Q: The target is 50S ribosomal protein L14 from Chlorophyta.

Target sequence: MIIDGTRLVVTDNSGAKEVECIKTRGRFASIGDVITCSVKKAIKGKVSQGQVVKAVVVETKKEVQRKDGSVIKFDKNACVLVNQKGLPIGTRVLGFVTHELRARQMMKVLSLAARVF

Starting minibinder sequence: SKVSEILRRFGIVLQAHGPDAPRIILELIRYIRRNGPESLIRAAREVLRKHLKDERLFERYYRIFLRIHRRVMNQ

A: All structures and outcomes here come from comparing computed predictions, not from measurements.

Q: Does the binder gain or lose affinity with R71P?

A: Neither; predicted affinity is conserved. Binder Arg71, in helix 4, forms a salt bridge with target Asp33. Proline makes no steady contact, and binder Gln75 also leaves target Arg25. These contacts seem dispensable in the starting design, which remains the best design so far.

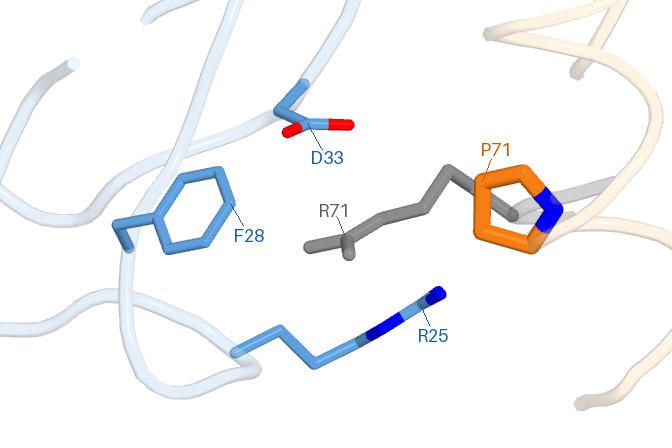
R71P near target Arg25, Phe28 and Asp33, with the old side chain gray, the new one orange and target residues blue. Here and below, any dashes link polar atoms that lie close in one sampled model; some don't hold up in repeat predictions, and the text doesn't count them.

Q: Is L26Q predicted to be an improvement?

A: No, it is roughly equal and is not kept. Binder Leu26, in helix 2, rests against target Val109, and glutamine does the same, so this contact apparently tolerates a polar side chain.

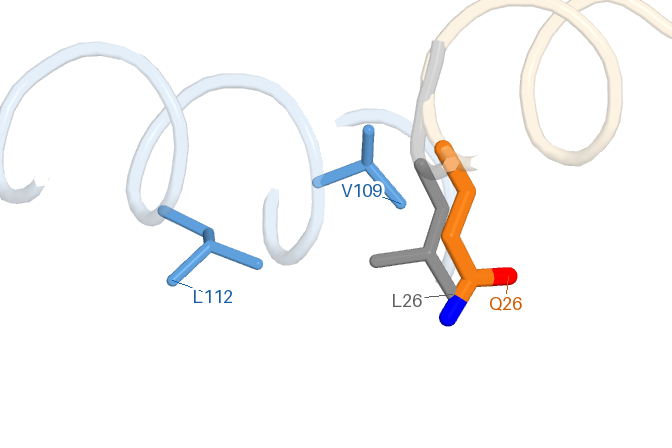
L26Q with target Val109 and Leu112.

Q: Does R67K damage the interface?

A: No, binding is predicted to hold. Binder Arg67, in helix 4, only grazes target Ser30 and Ile31, whereas lysine hydrogen-bonds to Ser30 and the Ile31 backbone. The new bonds bring no clear advantage, so arginine stays.

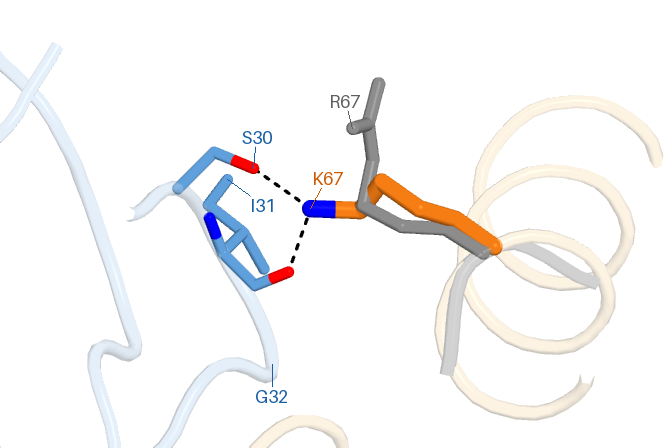
R67K with target Ser30, Ile31 and Gly32.

Q: Is binding lower or higher after Q15N?

A: Higher, in the prediction, making this the best design so far. Binder Gln15, in helix 1, lies against target Met106, while the shorter asparagine only brushes Met106 and Arg102. Binder Ala21 now meets Met106, although binder Ile29 loses target Val109. The smaller side chain may let helix 2 settle differently against the target.

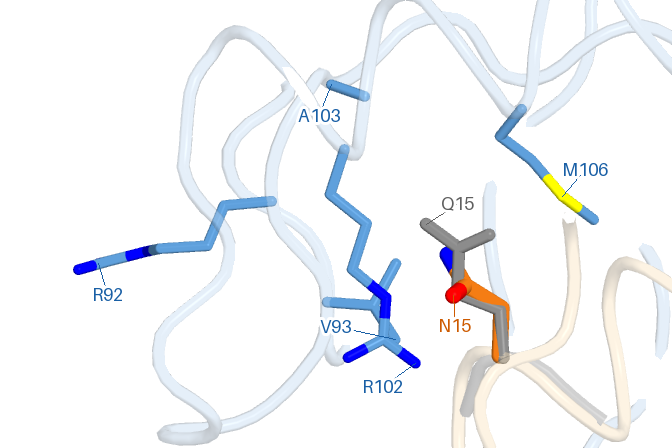
Q15N with target Arg102, Ala103 and Met106.

Q: With Asn15 carried forward, what is the expected outcome of S4L?

A: Diminished binding is expected. Binder Ser4, in helix 1, sits against target Ala113. Leucine reaches target Ala114 too, but binder Ser1 loses its packing and hydrogen bond with target Phe117. The added bulk may displace the start of the binder.

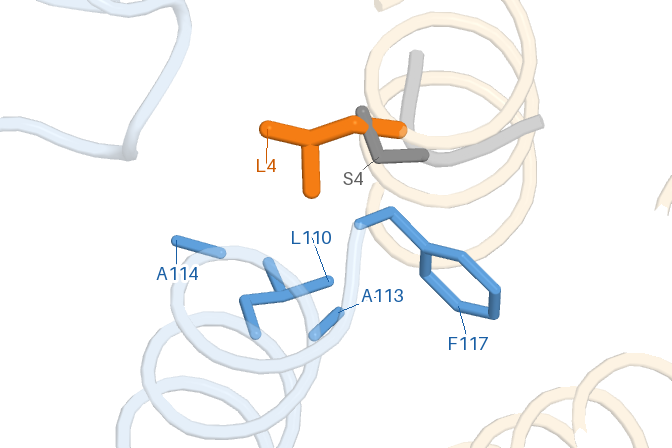
S4L with target Ala113, Ala114 and Phe117.

Q: Does S4A gain or lose affinity?

A: It loses predicted affinity. Alanine scarcely reaches target Ala113, Ala114 and Phe117, and a new hydrogen bond from binder Asn15 to target Arg102 does not compensate. Since larger and smaller nonpolar residues both do worse, serine's size or hydroxyl probably suits this spot, and it stays.

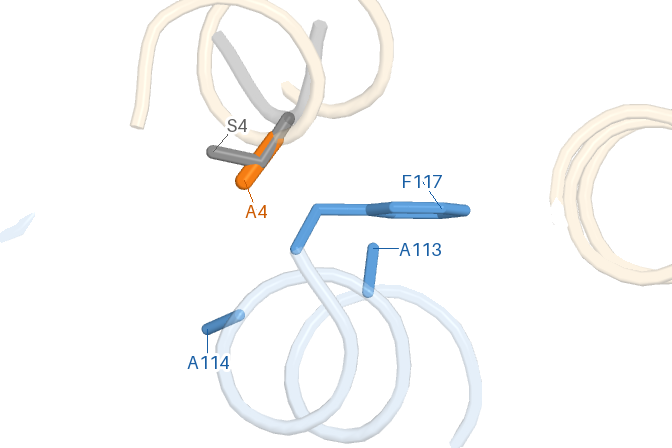
S4A with target Ala113, Ala114 and Phe117.

Q: Is R8E an improvement on the best design so far?

A: No, it is a predicted step backward. Binder Arg8, in helix 1, lies along target Gly86, Leu87 and Leu110. Glutamate keeps the leucines but loses Gly86, and binder Ser1 stops packing against target Phe117. A carboxylate on a shorter side chain may sit poorly beside these nonpolar residues.

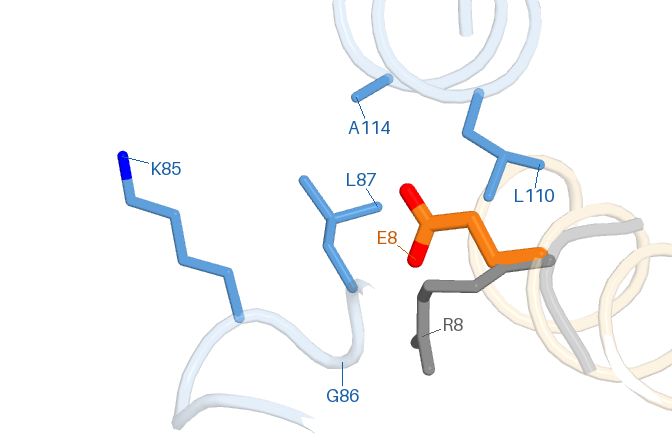
R8E with target Gly86, Leu87 and Leu110.

Q: Do R8E, R9P and R33P together damage the interface?

A: Yes, predicted binding suffers greatly. Besides changing binder Arg8, this design removes Arg9 in helix 1, which hydrogen-bonds to the target's Gly32 backbone, pairs with its Asp33 and touches its Val34. It also removes binder Arg33 in helix 2, which rests on target Val116 and Phe117. The variant cannot be placed reliably, so its contacts are unknown. Prolines could disrupt both helices, but their effects are not isolated.

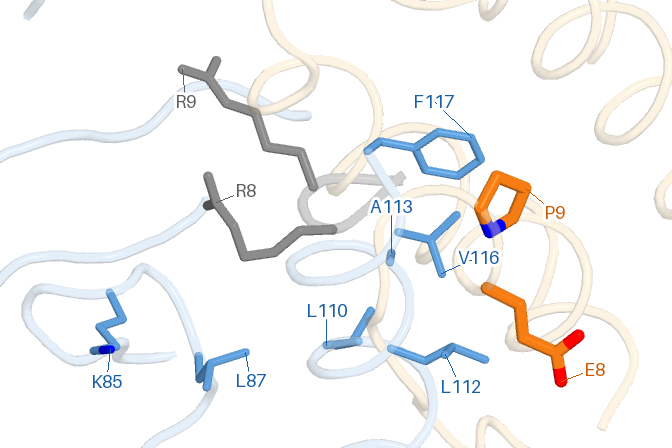
R8E and R9P laid onto the earlier design's pose, with target Lys85, Leu87, Leu110 and Phe117.

Q: Is binding lower or higher after R67N?

A: Predicted binding is lower. In the best design so far, binder Arg67 leans on target Ser30, while asparagine finds no lasting partner. Since lysine is tolerated in the starting design, this position may need length, positive charge or both.

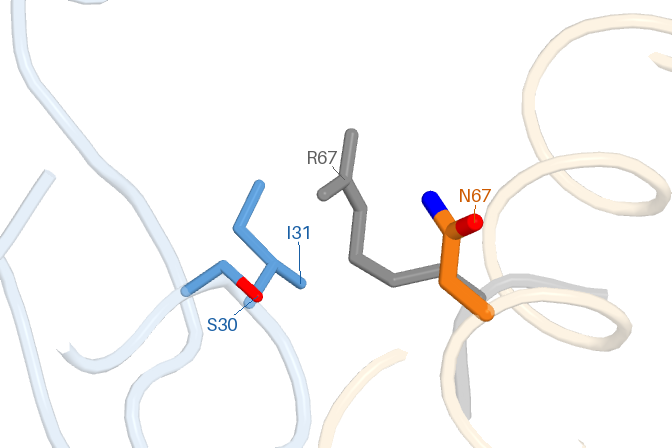
R67N with target Ser30 and Ile31.

Q: What is the expected outcome of D20L?

A: Greatly diminished binding is expected. Binder Asp20, in the loop before helix 2, only skims target Arg102, and the leucine variant has no dependable bound arrangement. So slight a contact does not explain the loss. Aspartate may stabilize the start of the helix or attract the arginine from a distance.

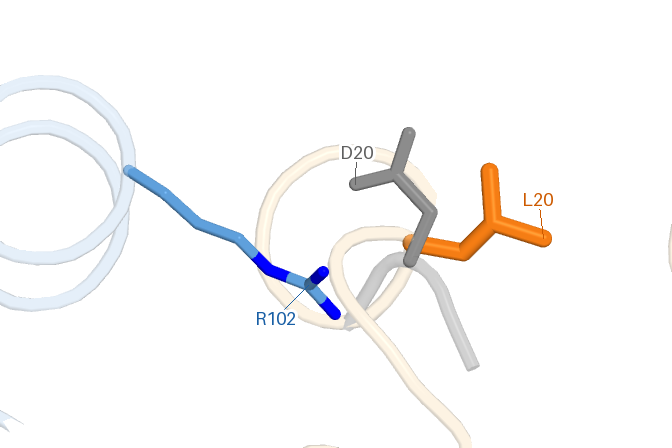
D20L laid onto the earlier design's pose, with target Arg102.

Q: Does H17F gain or lose affinity?

A: It is predicted to lose affinity. Binder His17, in helix 1, hydrogen-bonds to the target's Glu59 and Val58 backbone. Phenylalanine lies against target Val58 and Ala78 but can form neither bond, and the binder's contacts around target Met106 rearrange. Nonpolar packing seems a poor substitute for hydrogen bonding here.

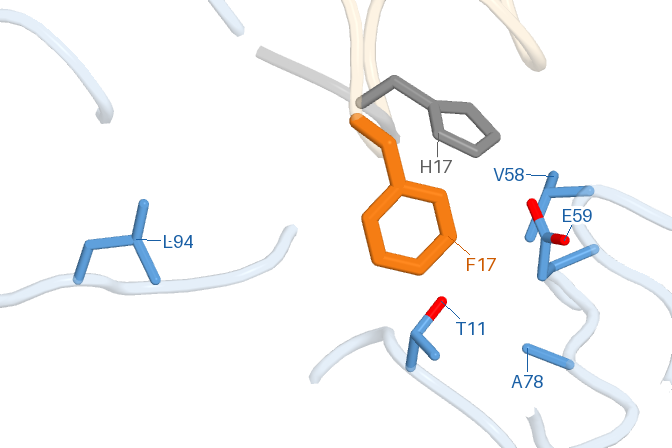
H17F with target Val58, Glu59 and Ala78.

Q: Is the combination of N15W, I64R and Q75K an improvement?

A: No, it is a predicted step backward. Binder Trp15 spreads over target Pro88, Thr91, Arg92, Ala103 and Met106. In helix 4, binder Arg64 keeps isoleucine's contact with target Ile31 and adds a salt bridge to target Glu59. However, the binder's terminal Lys75 puts a positive charge beside target Arg25, which glutamine hardly touches, and binder Arg9 loses target Val34. Repulsion or crowding may outweigh the added contacts, though no single mutation can be blamed.

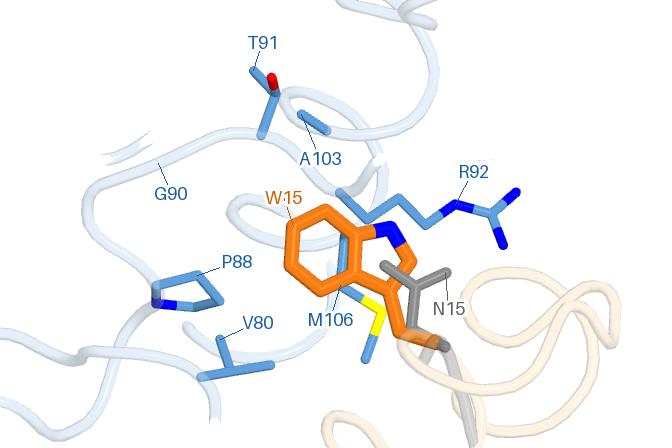
N15W with target Pro88, Thr91, Arg92, Ala103 and Met106.

Q: Does I64Y damage the interface?

A: No, modelled binding holds. Tyrosine covers target Ile31 as isoleucine does, suggesting room for a ring. Binder Arg67 gains a salt bridge with target Asp33, while binder Ser1 loses its packing against target Phe117. With no net gain, Ile64 stays in the binder.

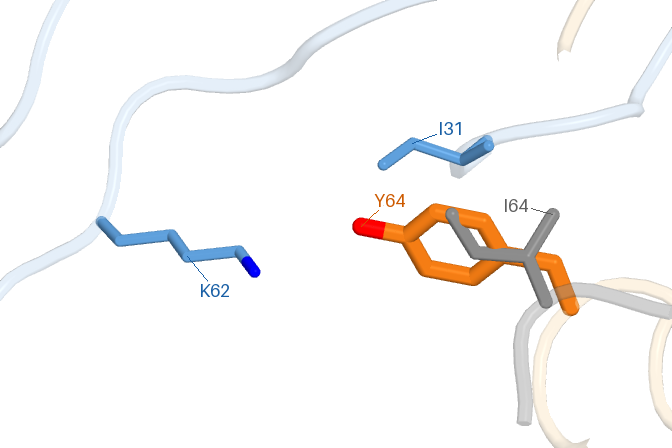
I64Y with target Ile31 and Lys62.

Q: Is binding lower or higher after R71Y?

A: Lower, as computed. Tyrosine touches target Arg25 and Asp33 but gives up the salt bridge to Asp33, which pairs with binder Arg67 instead. Proline loses that bridge without penalty in the starting design, so the contacts do not fully explain this result. The bulky ring may fit less well.

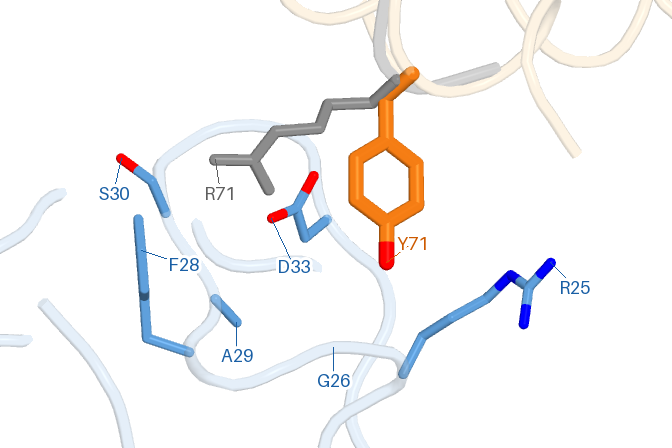
R71Y with target Arg25, Phe28 and Asp33.

Q: What is the expected outcome of V13F?

A: The prediction is diminished binding. Binder Val13, in helix 1, nestles against target Ile31 and Val58, while phenylalanine keeps only Ile31. The ring is probably too large to sit as valine does.

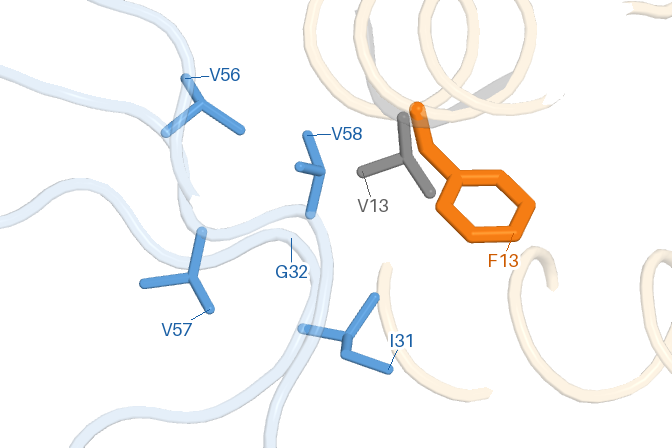
V13F with target Ile31, Val56 and Val58.

Q: Does R8I gain or lose affinity?

A: It gains predicted affinity and joins Q15N in the best design so far. Isoleucine keeps arginine's contact with target Leu87 and trades Gly86 and Leu110 for Ala114. Binder Ser4 gains a hydrogen bond to the target's Ala113 backbone, though binder Ser1 no longer rests on target Phe117. Together with the glutamate result, this suggests that the patch prefers a compact hydrophobic residue to a charged one.

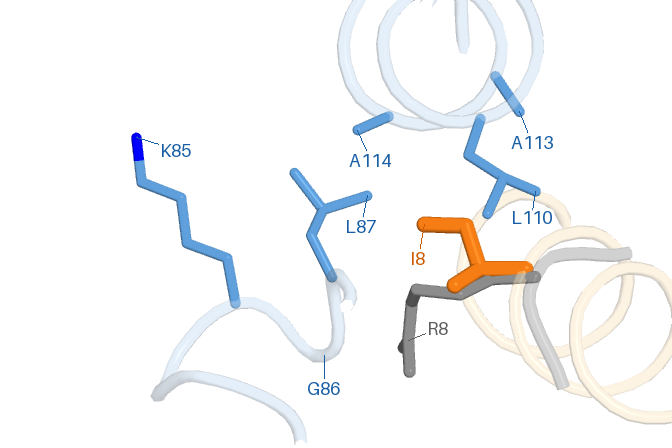
R8I with target Leu87, Leu110, Ala113 and Ala114.

Q: Is I32T an improvement on that design?

A: No, it is predicted to be roughly equal and is not kept. Binder Ile32, in helix 2, touches target Phe117. Threonine preserves that contact, perhaps through its similar branching, although binder Ser4 loses its hydrogen bond to target Ala113.

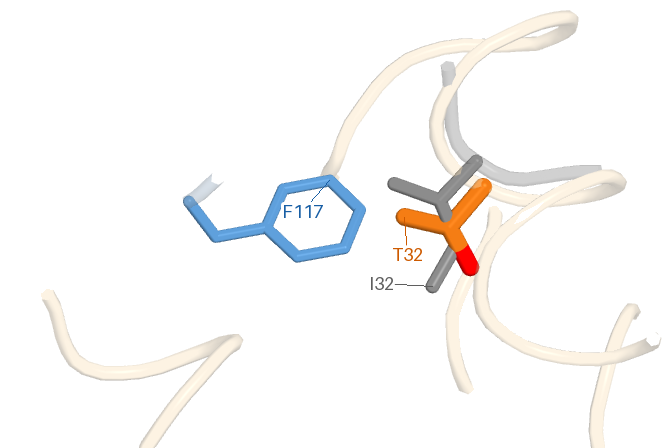
I32T with target Phe117.

Q: Does I12R damage the interface?

A: Yes, predicted binding suffers severely. Binder Ile12, in helix 1, sits in a hydrophobic cluster of target Val56, Val80 and Pro88. Arginine instead hydrogen-bonds to the target's Gly32 backbone, and the binder shifts. Its Ile8 leaves target Leu87 and Ala114, and its Arg9 switches from target Gly32 to Ser30 and Ile31. The cluster probably cannot accommodate a long, charged side chain.

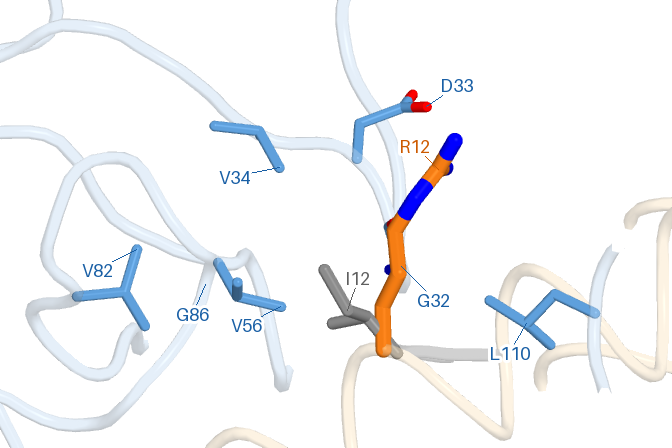
I12R with target Gly32, Val34 and Val56.

Q: Is binding lower or higher after P19L, R33Q and Y62F together?

A: Predicted binding is much higher, and all three are kept. In the binder, loop residue Pro19 has a backbone hydrogen bond to target Arg102, whereas leucine has no steady contact. Binder Gln33 rests on target Val116 and Phe117 as arginine does, and position 62, in helix 4, has no stable target contact with either ring.

Binder Leu7 gains target Ala113, but binder Val13, His17 and Pro22 lose contacts with target Val58, Glu59 and Arg102, respectively. These changes do not explain so large a gain. The binder's own fold may benefit, but no mutation can be credited alone.

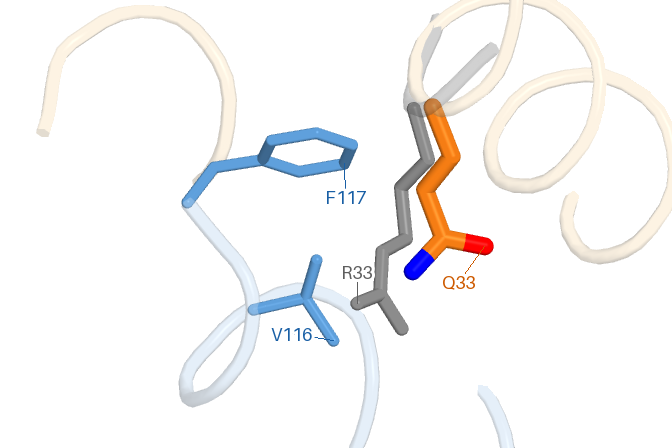
R33Q with target Val116 and Phe117.

Q: Which design is best overall?

A: The one carrying R8I, Q15N, P19L, R33Q and Y62F. It is predicted to bind far better than the starting design, and its interface is modelled with confidence.

Final sequence: SKVSEILIRFGIVLNAHGLDAPRIILELIRYIQRNGPESLIRAAREVLRKHLKDERLFERYFRIFLRIHRRVMNQ

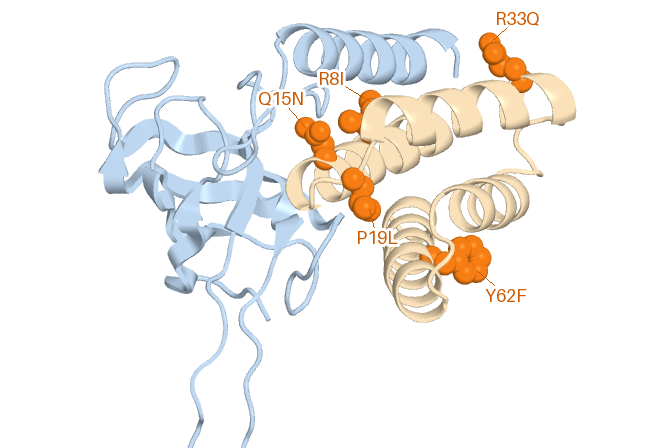
The whole final complex, with the target pale blue, the binder pale orange and side chains that differ from the start as orange spheres.

Q: What does this target want from a binder?

A: The predictions favor compact hydrophobic side chains along binder helix 1: Ile12 against target Val56, Val80 and Pro88, Ile8 against target Leu87 and Ala114, and Val13 against target Ile31. Alongside them, they favor binder Ser4 and His17, which hydrogen-bond to the target's backbone, and a short Asn15 beside target Met106.

Binder helix 2 covers the target from Gln105 to Phe117, tolerating polar residues at binder positions 26 and 32. On helix 4, the predictions favor a long, positive residue at 67, near target Ser30 and Asp33, and arginine over tyrosine at 71. They also favor keeping binder Asp20, and support Leu19, Gln33 and Phe62 as a set.

In the binder, they argue most strongly against arginine at 12, leucine at 20 and the helix prolines at 9 and 33 combined with Glu8. They also disfavor Glu8 alone, leucine or alanine at 4, and phenylalanine at 13 or 17.